# Fitting a minibinder to a GAF domain-containing protein

The surface this minibinder covers is a short stretch of helix and several loops, mixing aromatic, aliphatic and charged side chains. It belongs to a GAF domain-containing protein from an unclassified Variovorax.

Target sequence: MGLPRTLQTLSSILDAEGPSNGLAFLNEGVLHRYSAIYRLSGLTLKNVLLHDKAGKLRPEYLAAIPFDSSYCQFVVRDGQFRTDNSAADTRLRGYSYPSIALSYHSVPILNPSGEIWGTLSHFDTAALPLPDDEFALLKGAAPLLASFLVEP

Starting binder, 71 residues: SLEERLRRILEEFERELREVKARGDSPAVKKAMERLYIKYFKKLMEEAGGDYEAFNAASKTKKQIFQEIDQ

Predicted complex (target, then binder):
């Protein structure tokens, strides 16, 4: 609400307070209940950080998601993936994905070799849009977060 | 045909996977096999172009190939 929604502000928060507070900052500007970082470990997306706008304990089903049933499939294919409502998204017909997350907007987090390390996302069980400016901020945030999370 | 093009991608996947597995059982080999799994998932999804039935069949075969060679 008060701080400018810029990469400079995010970088300052990351340096001073760390990636959990950086993720919280990203979530403050969007309607989505959750913002999350998942790491692709083997063939499973494992939750590294989760910001829950409601402040509740993480449900067990958010802890790990098989790659073959994740939204990360589409991130790998397309370099990013956005849906306001997966239930109405004809691009997803026939594919396996976590249908409880109706809205999902995500970008890859890359390792130094340019390979996918994981994902940075905003998601919610409700169908919700994400403003293009906030998605642009998310895209820029991924490499900043990578410097705090991805080991050389 | 699409089915033929997906089959050729699967044959290439199997060939590369066997070559990587032949290098041993190290953690580095396991990681390289997993990278191939992701690479070929992307190739199949792109080639299928929204034909979810064809993608699902090819993806099931890819998973079976990986499981058998990973053993």
């Amino acid at each position: 609400m008060g701080l400018p929604r810029t990469l400079q502000t995010l970088s300052s928060i990351l340096d001073a307070e760390g990636p959990s507070n950086g993720l919280a900052f990203l979530n403050e500007g969007v309607l989505h209940r959750y913002s999350a970082i998942y790491r692709l470990s083997g063939l499973t997306l494992k939750n590294v950080l989760l910001h829950d706008k409601a402040g509740k304990l993480r449900p067990e089903y958010l802890a790990a998601i098989p790659f073959d049933s994740s939204y990360c499939q589409f991130v790998v294919r397309d370099g990013q993936f956005r849906t306001d409502n997966s239930a109405a998204d004809t691009r997803l017909r026939g594919y396996s994905y976590p249908s409880i997350a109706l809205s999902y907007h995500s970008v890859p987090i890359l390792n130094p070799s340019g390979e996918i390390w994981g994902t940075l996302s905003h998601f919610d069980t409700a169908a919700l849009p994400l403003p293009d400016d906030e998605f642009a901020l998310l895209k820029g945030a991924a490499p900043l977060l990578a410097s705090f999370l991805v080991e050389p | 045909s699409l089915e033929e093009r997906l089959r050729r991608i699967l044959e290439e996947f199997e060939r590369e996977l066997r070559e990587v597995k032949a290098r041993g059982d190290s953690p580095a080999v396991k990681k390289a096999m997993e990278r191939l799994y992701i690479k070929y998932f992307k190739k199949l999804m792109e080639e299928a172009g929204g034909d979810y039935e064809a993608f699902n069949a090819a993806s099931k075969t890819k998973k079976q190939i990986f499981q058998e060679i990973d053993q």

The binder's second helix lies across target loop residues L43, F67 and D68 and the target helix from Q73 to R77. Its third helix reaches the target loop at R93, G94 and Y95.

All structures and outcomes here are computed predictions, and none comes from an assay. Each variant mutates the binder and is compared with the baseline, the best design so far.

## The target helix and the Y95 loop

Would R to Y at position 35, with F to Y at position 55, bind better or worse than the baseline?

Prediction: Far worse. Binder R35 only grazes target E115, while binder F55 rests on target Y95. A hydroxyl may be unwelcome in that aromatic contact, but the variant has no reliable placement to show which mutation is responsible.

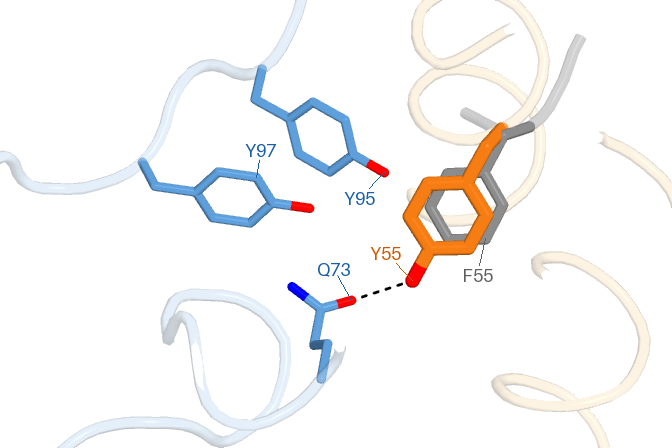
F to Y at position 55, with the old side chain gray, the new one orange, and target Q73, Y95 and Y97 blue. The close-ups each come from a single predicted structure, whose polar contacts are dashed; a bond that most other predictions lack is treated as absent in the text.

Should you prioritize K to R at position 42, M to R at position 45 and Y to N at position 52?

Prediction: No; binding falls sharply. The original side chains cover the target helix and loop R93 to Y95, and the variant finds no convincing fit. Positions 42 and 45 both touch target R77, so added positive charge there may be repelled.

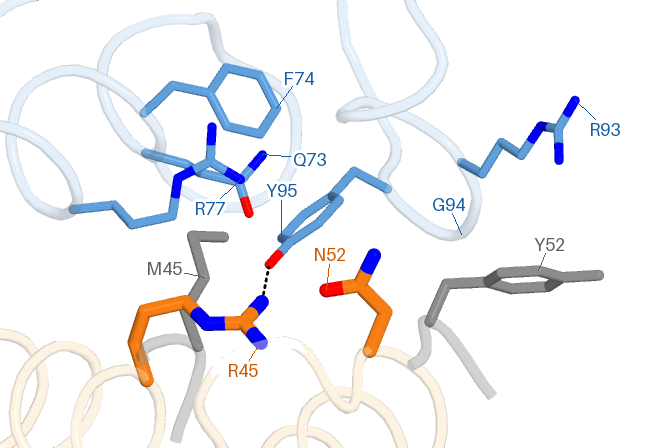
M to R at position 45 and Y to N at position 52, near target F74, R77, R93 and Y95.

Is K to R at position 42, with F to Y at position 55, expected to increase affinity?

Prediction: No; a large decrease is expected. Binder K42 lies against target V76 and R77, and binder F55 against target Y95. Both mutations are conservative, yet the complex becomes uncertain, and the contacts do not explain why.

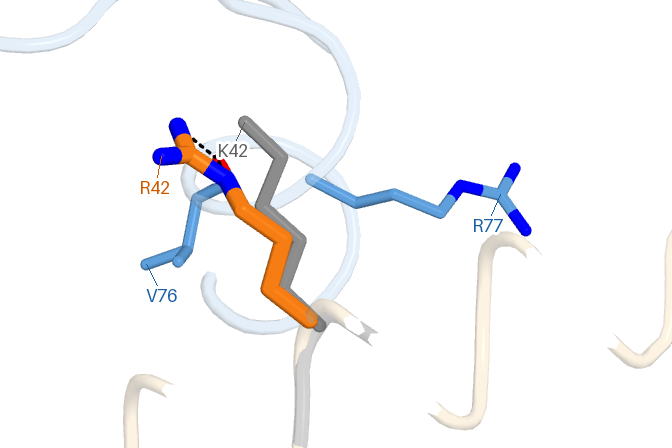
K to R at position 42, beside target V76 and R77.

M to A at position 45, with K to R at position 60: keep or toss?

Prediction: Keep; modelled binding improves, and both mutations enter the baseline. Binder M45 touches target F74, R77 and Y95, whereas alanine touches only R77. Binder F41 gains target V76, and binder Y52 loses target G94. Position 60 has no steady contact before or after, so relief of crowding at 45 is a plausible cause, though it is not isolated.

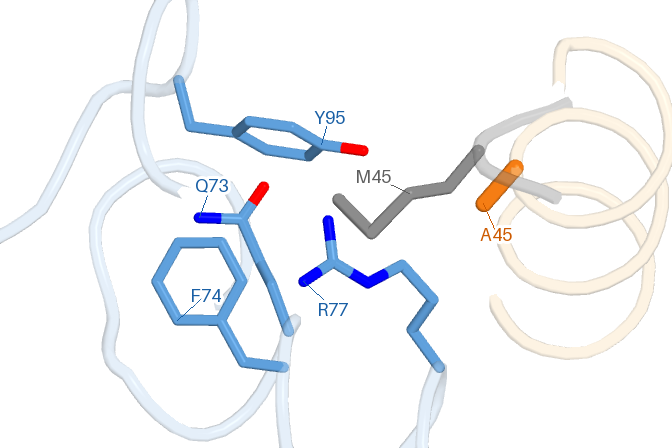
M to A at position 45, among target Q73, F74, R77 and Y95.

Would F to W at position 41, K to I at position 42 and A to L at position 45 bind better or worse?

Prediction: Far worse, with no dependable bound structure. Binder F41 nestles among target F67, Q73, V76 and Y95, while positions 42 and 45 touch target V76 and R77, respectively. Enlarging both 41 and 45 may overfill this space.

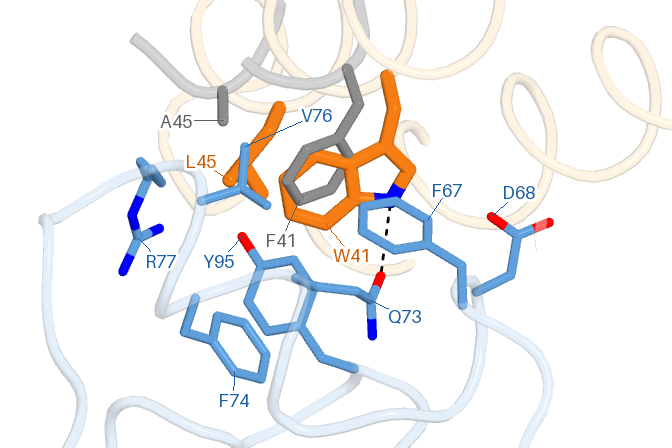
F to W at position 41 and A to L at position 45, facing target F67, Q73, V76 and R77.

Does N to F at position 56, with K to Q at position 63, deserve priority?

Prediction: No; binding falls. Phenylalanine meets target G94 and Y95 but gives up asparagine's hydrogen bond to the G94 backbone, and binder Y52 loses target R93. Position 63 only brushes target D68 either way. The new packing apparently fails to repay the losses.

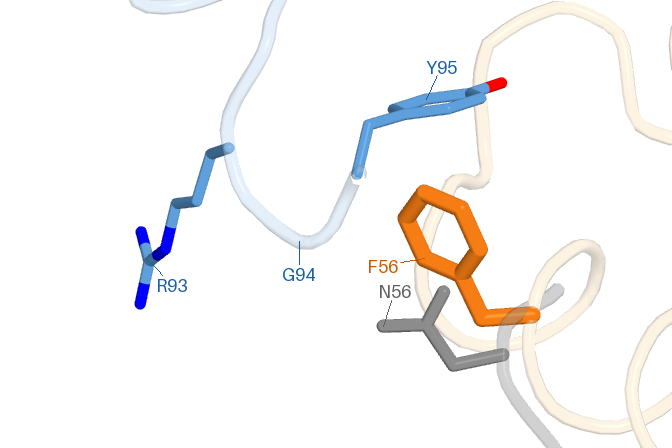
N to F at position 56, beside target R93, G94 and Y95.

## The patch around target L43 and F67

Should affinity rise with E to D at position 34, Y to F at position 37 and Y to F at position 52?

Prediction: No; a steep drop is expected, and the binder cannot be placed with confidence. Binder E34 lies on target G42 and L43, binder Y37 hydrogen-bonds to target D68, and binder Y52 touches target R93. Phenylalanine cannot make the bond to D68, one possible cause of the drop.

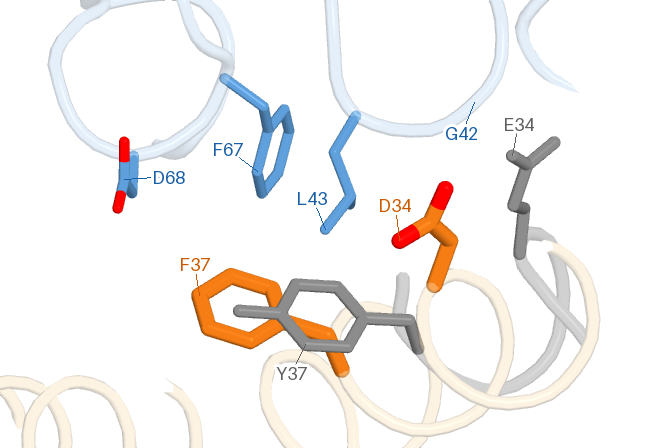
Y to F at position 37 and E to D at position 34, near target G42, L43 and D68.

E to F at position 34, with F to E at position 66: keep or toss?

Prediction: Toss; computed binding is far weaker, and no clear arrangement emerges. Both original residues touch target L43. A carboxylate at 66 would be a poor partner for that leucine, and a ring at 34 may crowd the loop.

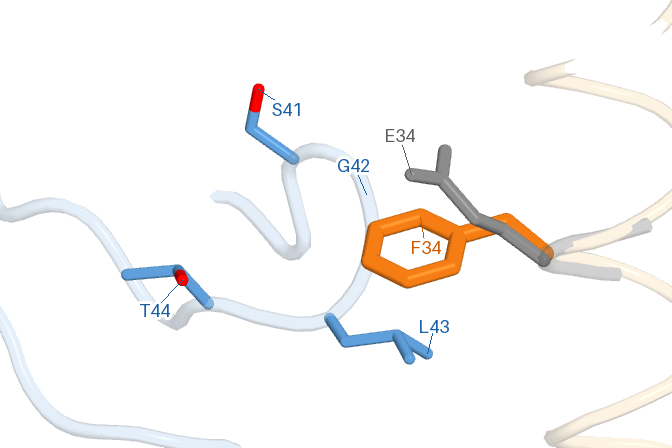
E to F at position 34, overlaid on the baseline pose beside target S41, G42, L43 and T44.

Would R to L at position 35, F to E at position 41 and K to R at position 63 bind better or worse?

Prediction: Worse. Position 35 loses the baseline's salt bridge to target E115, and position 41 keeps target F67 and V76 but loses Q73 and Y95. The binder shifts, laying its R63 against target D68 and Y97 and gaining backbone hydrogen bonds to target R77. Positions 52, 55 and 56 meanwhile lose contacts with the target's R93 to Y95 loop, and the losses seem to outweigh the gains.

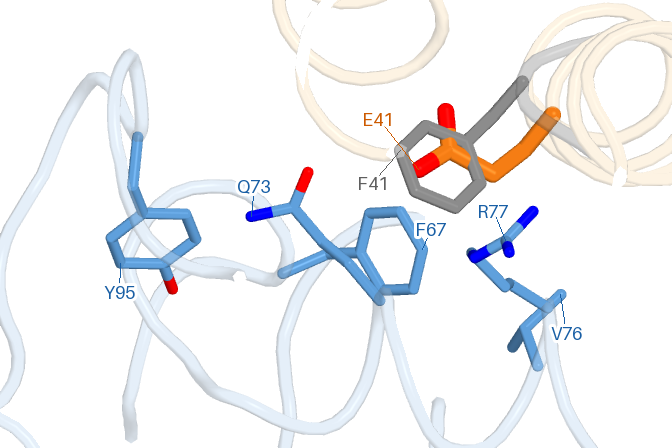
F to E at position 41, among target F67, Q73, V76, R77 and Y95.

## The target loop from R91 to Y97

Should you prioritize Y to N at position 52, N to F at position 56 and K to Q at position 63?

Prediction: Yes; modelled binding rises greatly, and all three mutations join the baseline. The binder shifts, and its N52 hydrogen-bonds to target R77 and the R91 backbone. Binder F56 settles against target F74 and L92 through Y95, while binder Q63 hydrogen-bonds to target Y97. Binder R60 now bonds to the target G94 backbone, binder E53 meets target R93, and binder F55 moves from target Y95 to R77.

The same mutations at 56 and 63 fare worse while tyrosine occupies 52, so asparagine makes the difference in this setting. The smaller side chain probably lets binder F56 seat more fully.

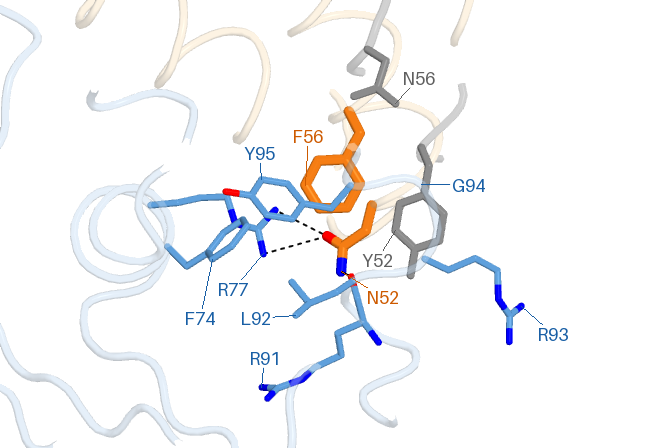
N to F at position 56 and Y to N at position 52, with target F74, R77 and R91 through Y95.

## Around target D68 and along the helix

Are Y to H at position 37, I to L at position 38 and F to Y at position 66 expected to increase affinity?

Prediction: No; little change is expected, and the baseline stays. Histidine preserves the hydrogen bond to target D68, leucine still meets target L43 and F67, and tyrosine still covers target L43. Similar chemistry appears to do the same jobs.

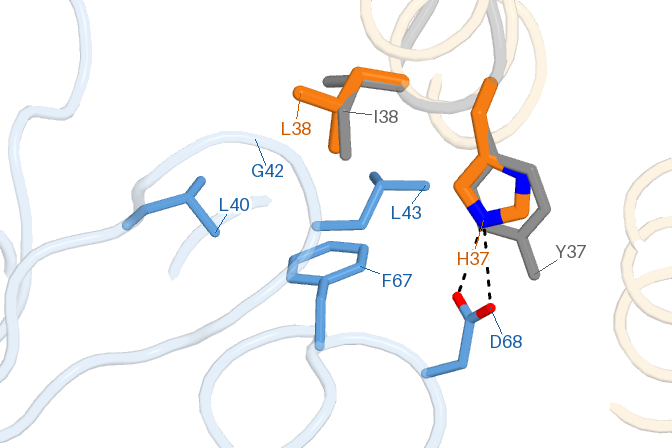
Y to H at position 37 and I to L at position 38, beside target L43, F67 and D68.

Y to F at position 37, with E to S at position 53: keep or toss?

Prediction: Toss; expected binding worsens greatly, leaving no trustworthy pose. The mutations remove the hydroxyl that bonds to target D68 and shorten the side chain lying on target R93. Both variants with phenylalanine at 37 fare badly, which suggests the bond matters, although neither isolates it.

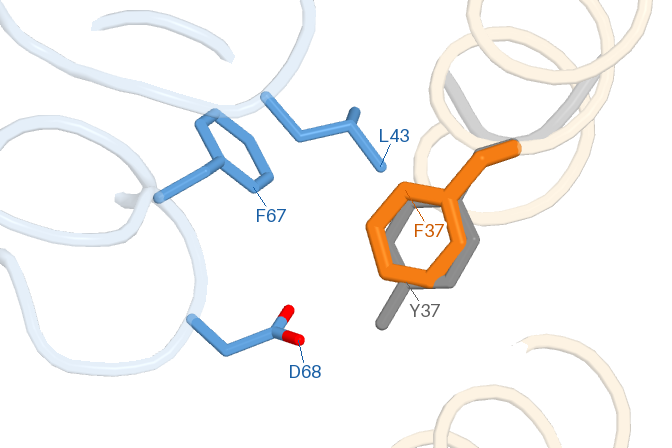
Y to F at position 37, overlaid on the baseline pose near target L43, F67 and D68.

Would F to T at position 41, F to S at position 55 and Q to M at position 63 bind better or worse?

Prediction: Far worse. Threonine keeps only target F67, serine loses target R77, and methionine forfeits the hydrogen bond to target Y97. The binder shifts and its N52 loses its hydrogen bonds too, so the two rings may help hold neighbouring contacts in place.

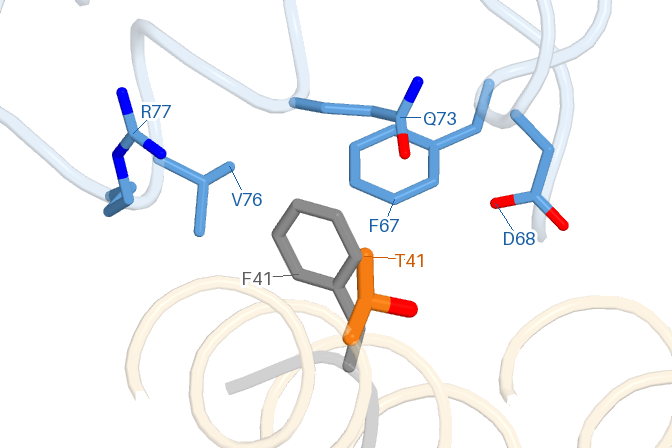
F to T at position 41, facing target F67, Q73, V76 and R77.

Do E to K at position 34, Y to K at position 37 and E to A at position 53 merit priority?

Prediction: No; binding falls steeply, and the variant's placement is unresolved. The original residues touch target G42, L43, D68 and R93. Lysine might seem a good partner for target D68, but a flexible chain probably cannot replace a ring that also covers target L43. The other mutations may contribute.

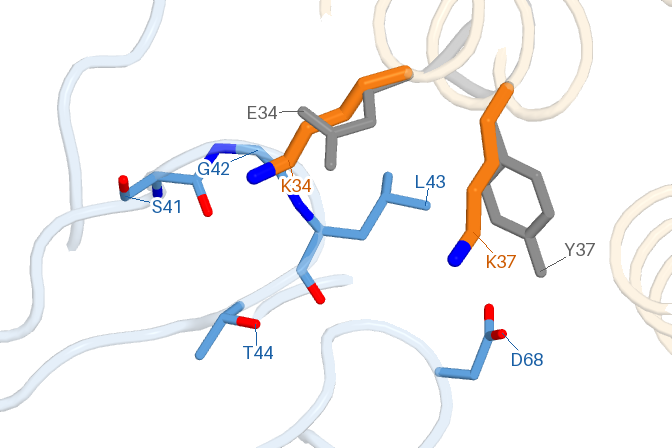
Y to K at position 37 and E to K at position 34, overlaid on the baseline pose near target G42, L43 and D68.

Is F to D at position 41, with F to L at position 56, likely to raise affinity?

Prediction: No; a large decrease is expected. Aspartate forms a salt bridge with target R77, but loses target Q73 and V76 and sits near the like charge of target D68. Leucine reaches only target G94 and Y95, and hydrogen bonds from binder N52 to target R77 and binder R60 to target G94 disappear. New contacts, including a salt bridge from binder R35 to target E115, apparently cannot compensate.

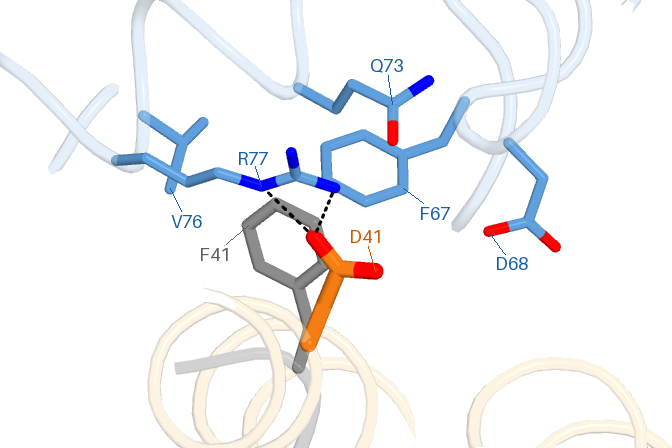
F to D at position 41, among target F67, D68, Q73, V76 and R77.

Y to K at position 37, F to L at position 41 and A to Y at position 45: keep or toss?

Prediction: Toss; computed binding is much poorer, with no well-defined complex. The variant removes the rings facing target L43 and F67 and adds bulk beside target R77. Any of these could disturb the second helix's fit.

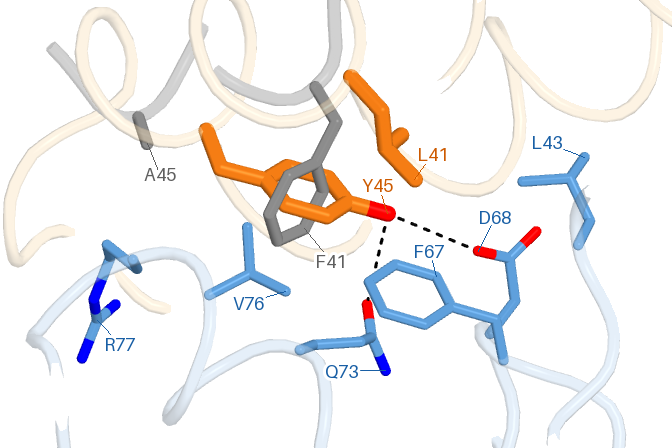
F to L at position 41 and A to Y at position 45, near target F67, Q73, V76 and R77.

Would F to W at position 41, F to D at position 56 and K to N at position 62 bind better or worse?

Prediction: Far worse, and the bound arrangement is uncertain. Tryptophan may be too large between target F67 and the helix, while aspartate puts a charge where a ring meets target F74 and L92. Binder K62 only skims target D68, making it a less likely cause.

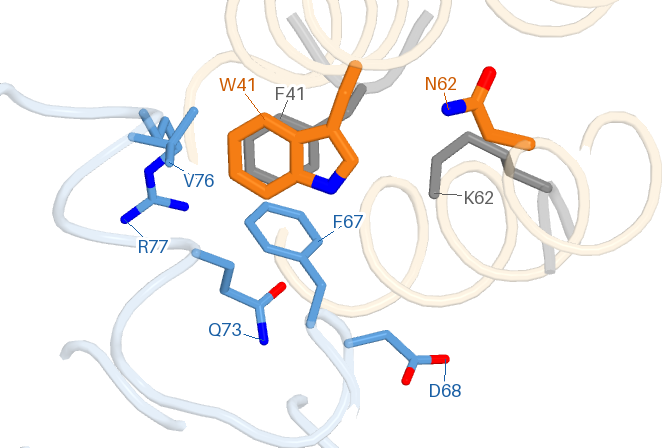
F to W at position 41 and K to N at position 62, with target F67, D68, Q73 and R77.

## The whole interface

The best design carries M to A at position 45, Y to N at position 52, N to F at position 56, K to R at position 60 and K to Q at position 63. It is predicted to bind far better than the start, with a confidently modelled interface.

Final binder: SLEERLRRILEEFERELREVKARGDSPAVKKAMERLYIKYFKKLAEEAGGDNEAFFAASRTKQQIFQEIDQ

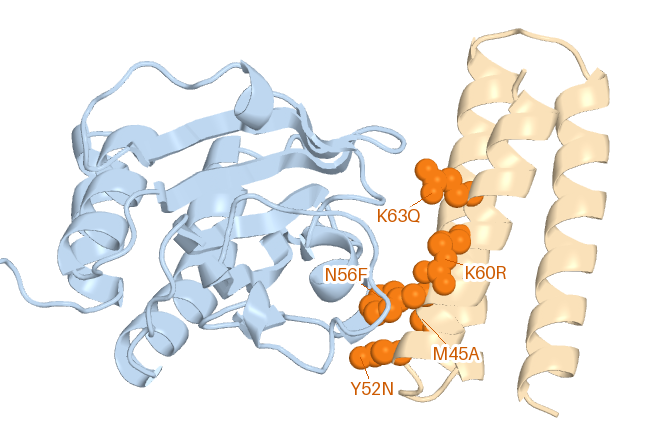
The final complex, with the target pale blue, the binder pale orange and side chains that differ from the start as orange spheres.

The predictions favor two phenylalanine anchors: binder F41 against target F67 and the helix, and binder F56 against target F74 and the L92 to Y95 loop. The latter is favored when paired with asparagine at 52. Supporting them are a small residue at 45, phenylalanine at 55, and hydrogen-bonding side chains at 60 and 63.

Across the site, they favor a ring at 37 that can hydrogen-bond to target D68, either tyrosine or histidine. Target L43 is also covered by binder E34, an aliphatic residue at 38 and an aromatic one at 66.

Because the mutations come in groups, the cautions are inferences. The predictions argue against replacing binder F41, adding bulk or positive charge at 45, removing the hydrogen-bonding group at 37, and trading packed rings for small or charged side chains, even when a salt bridge is on offer.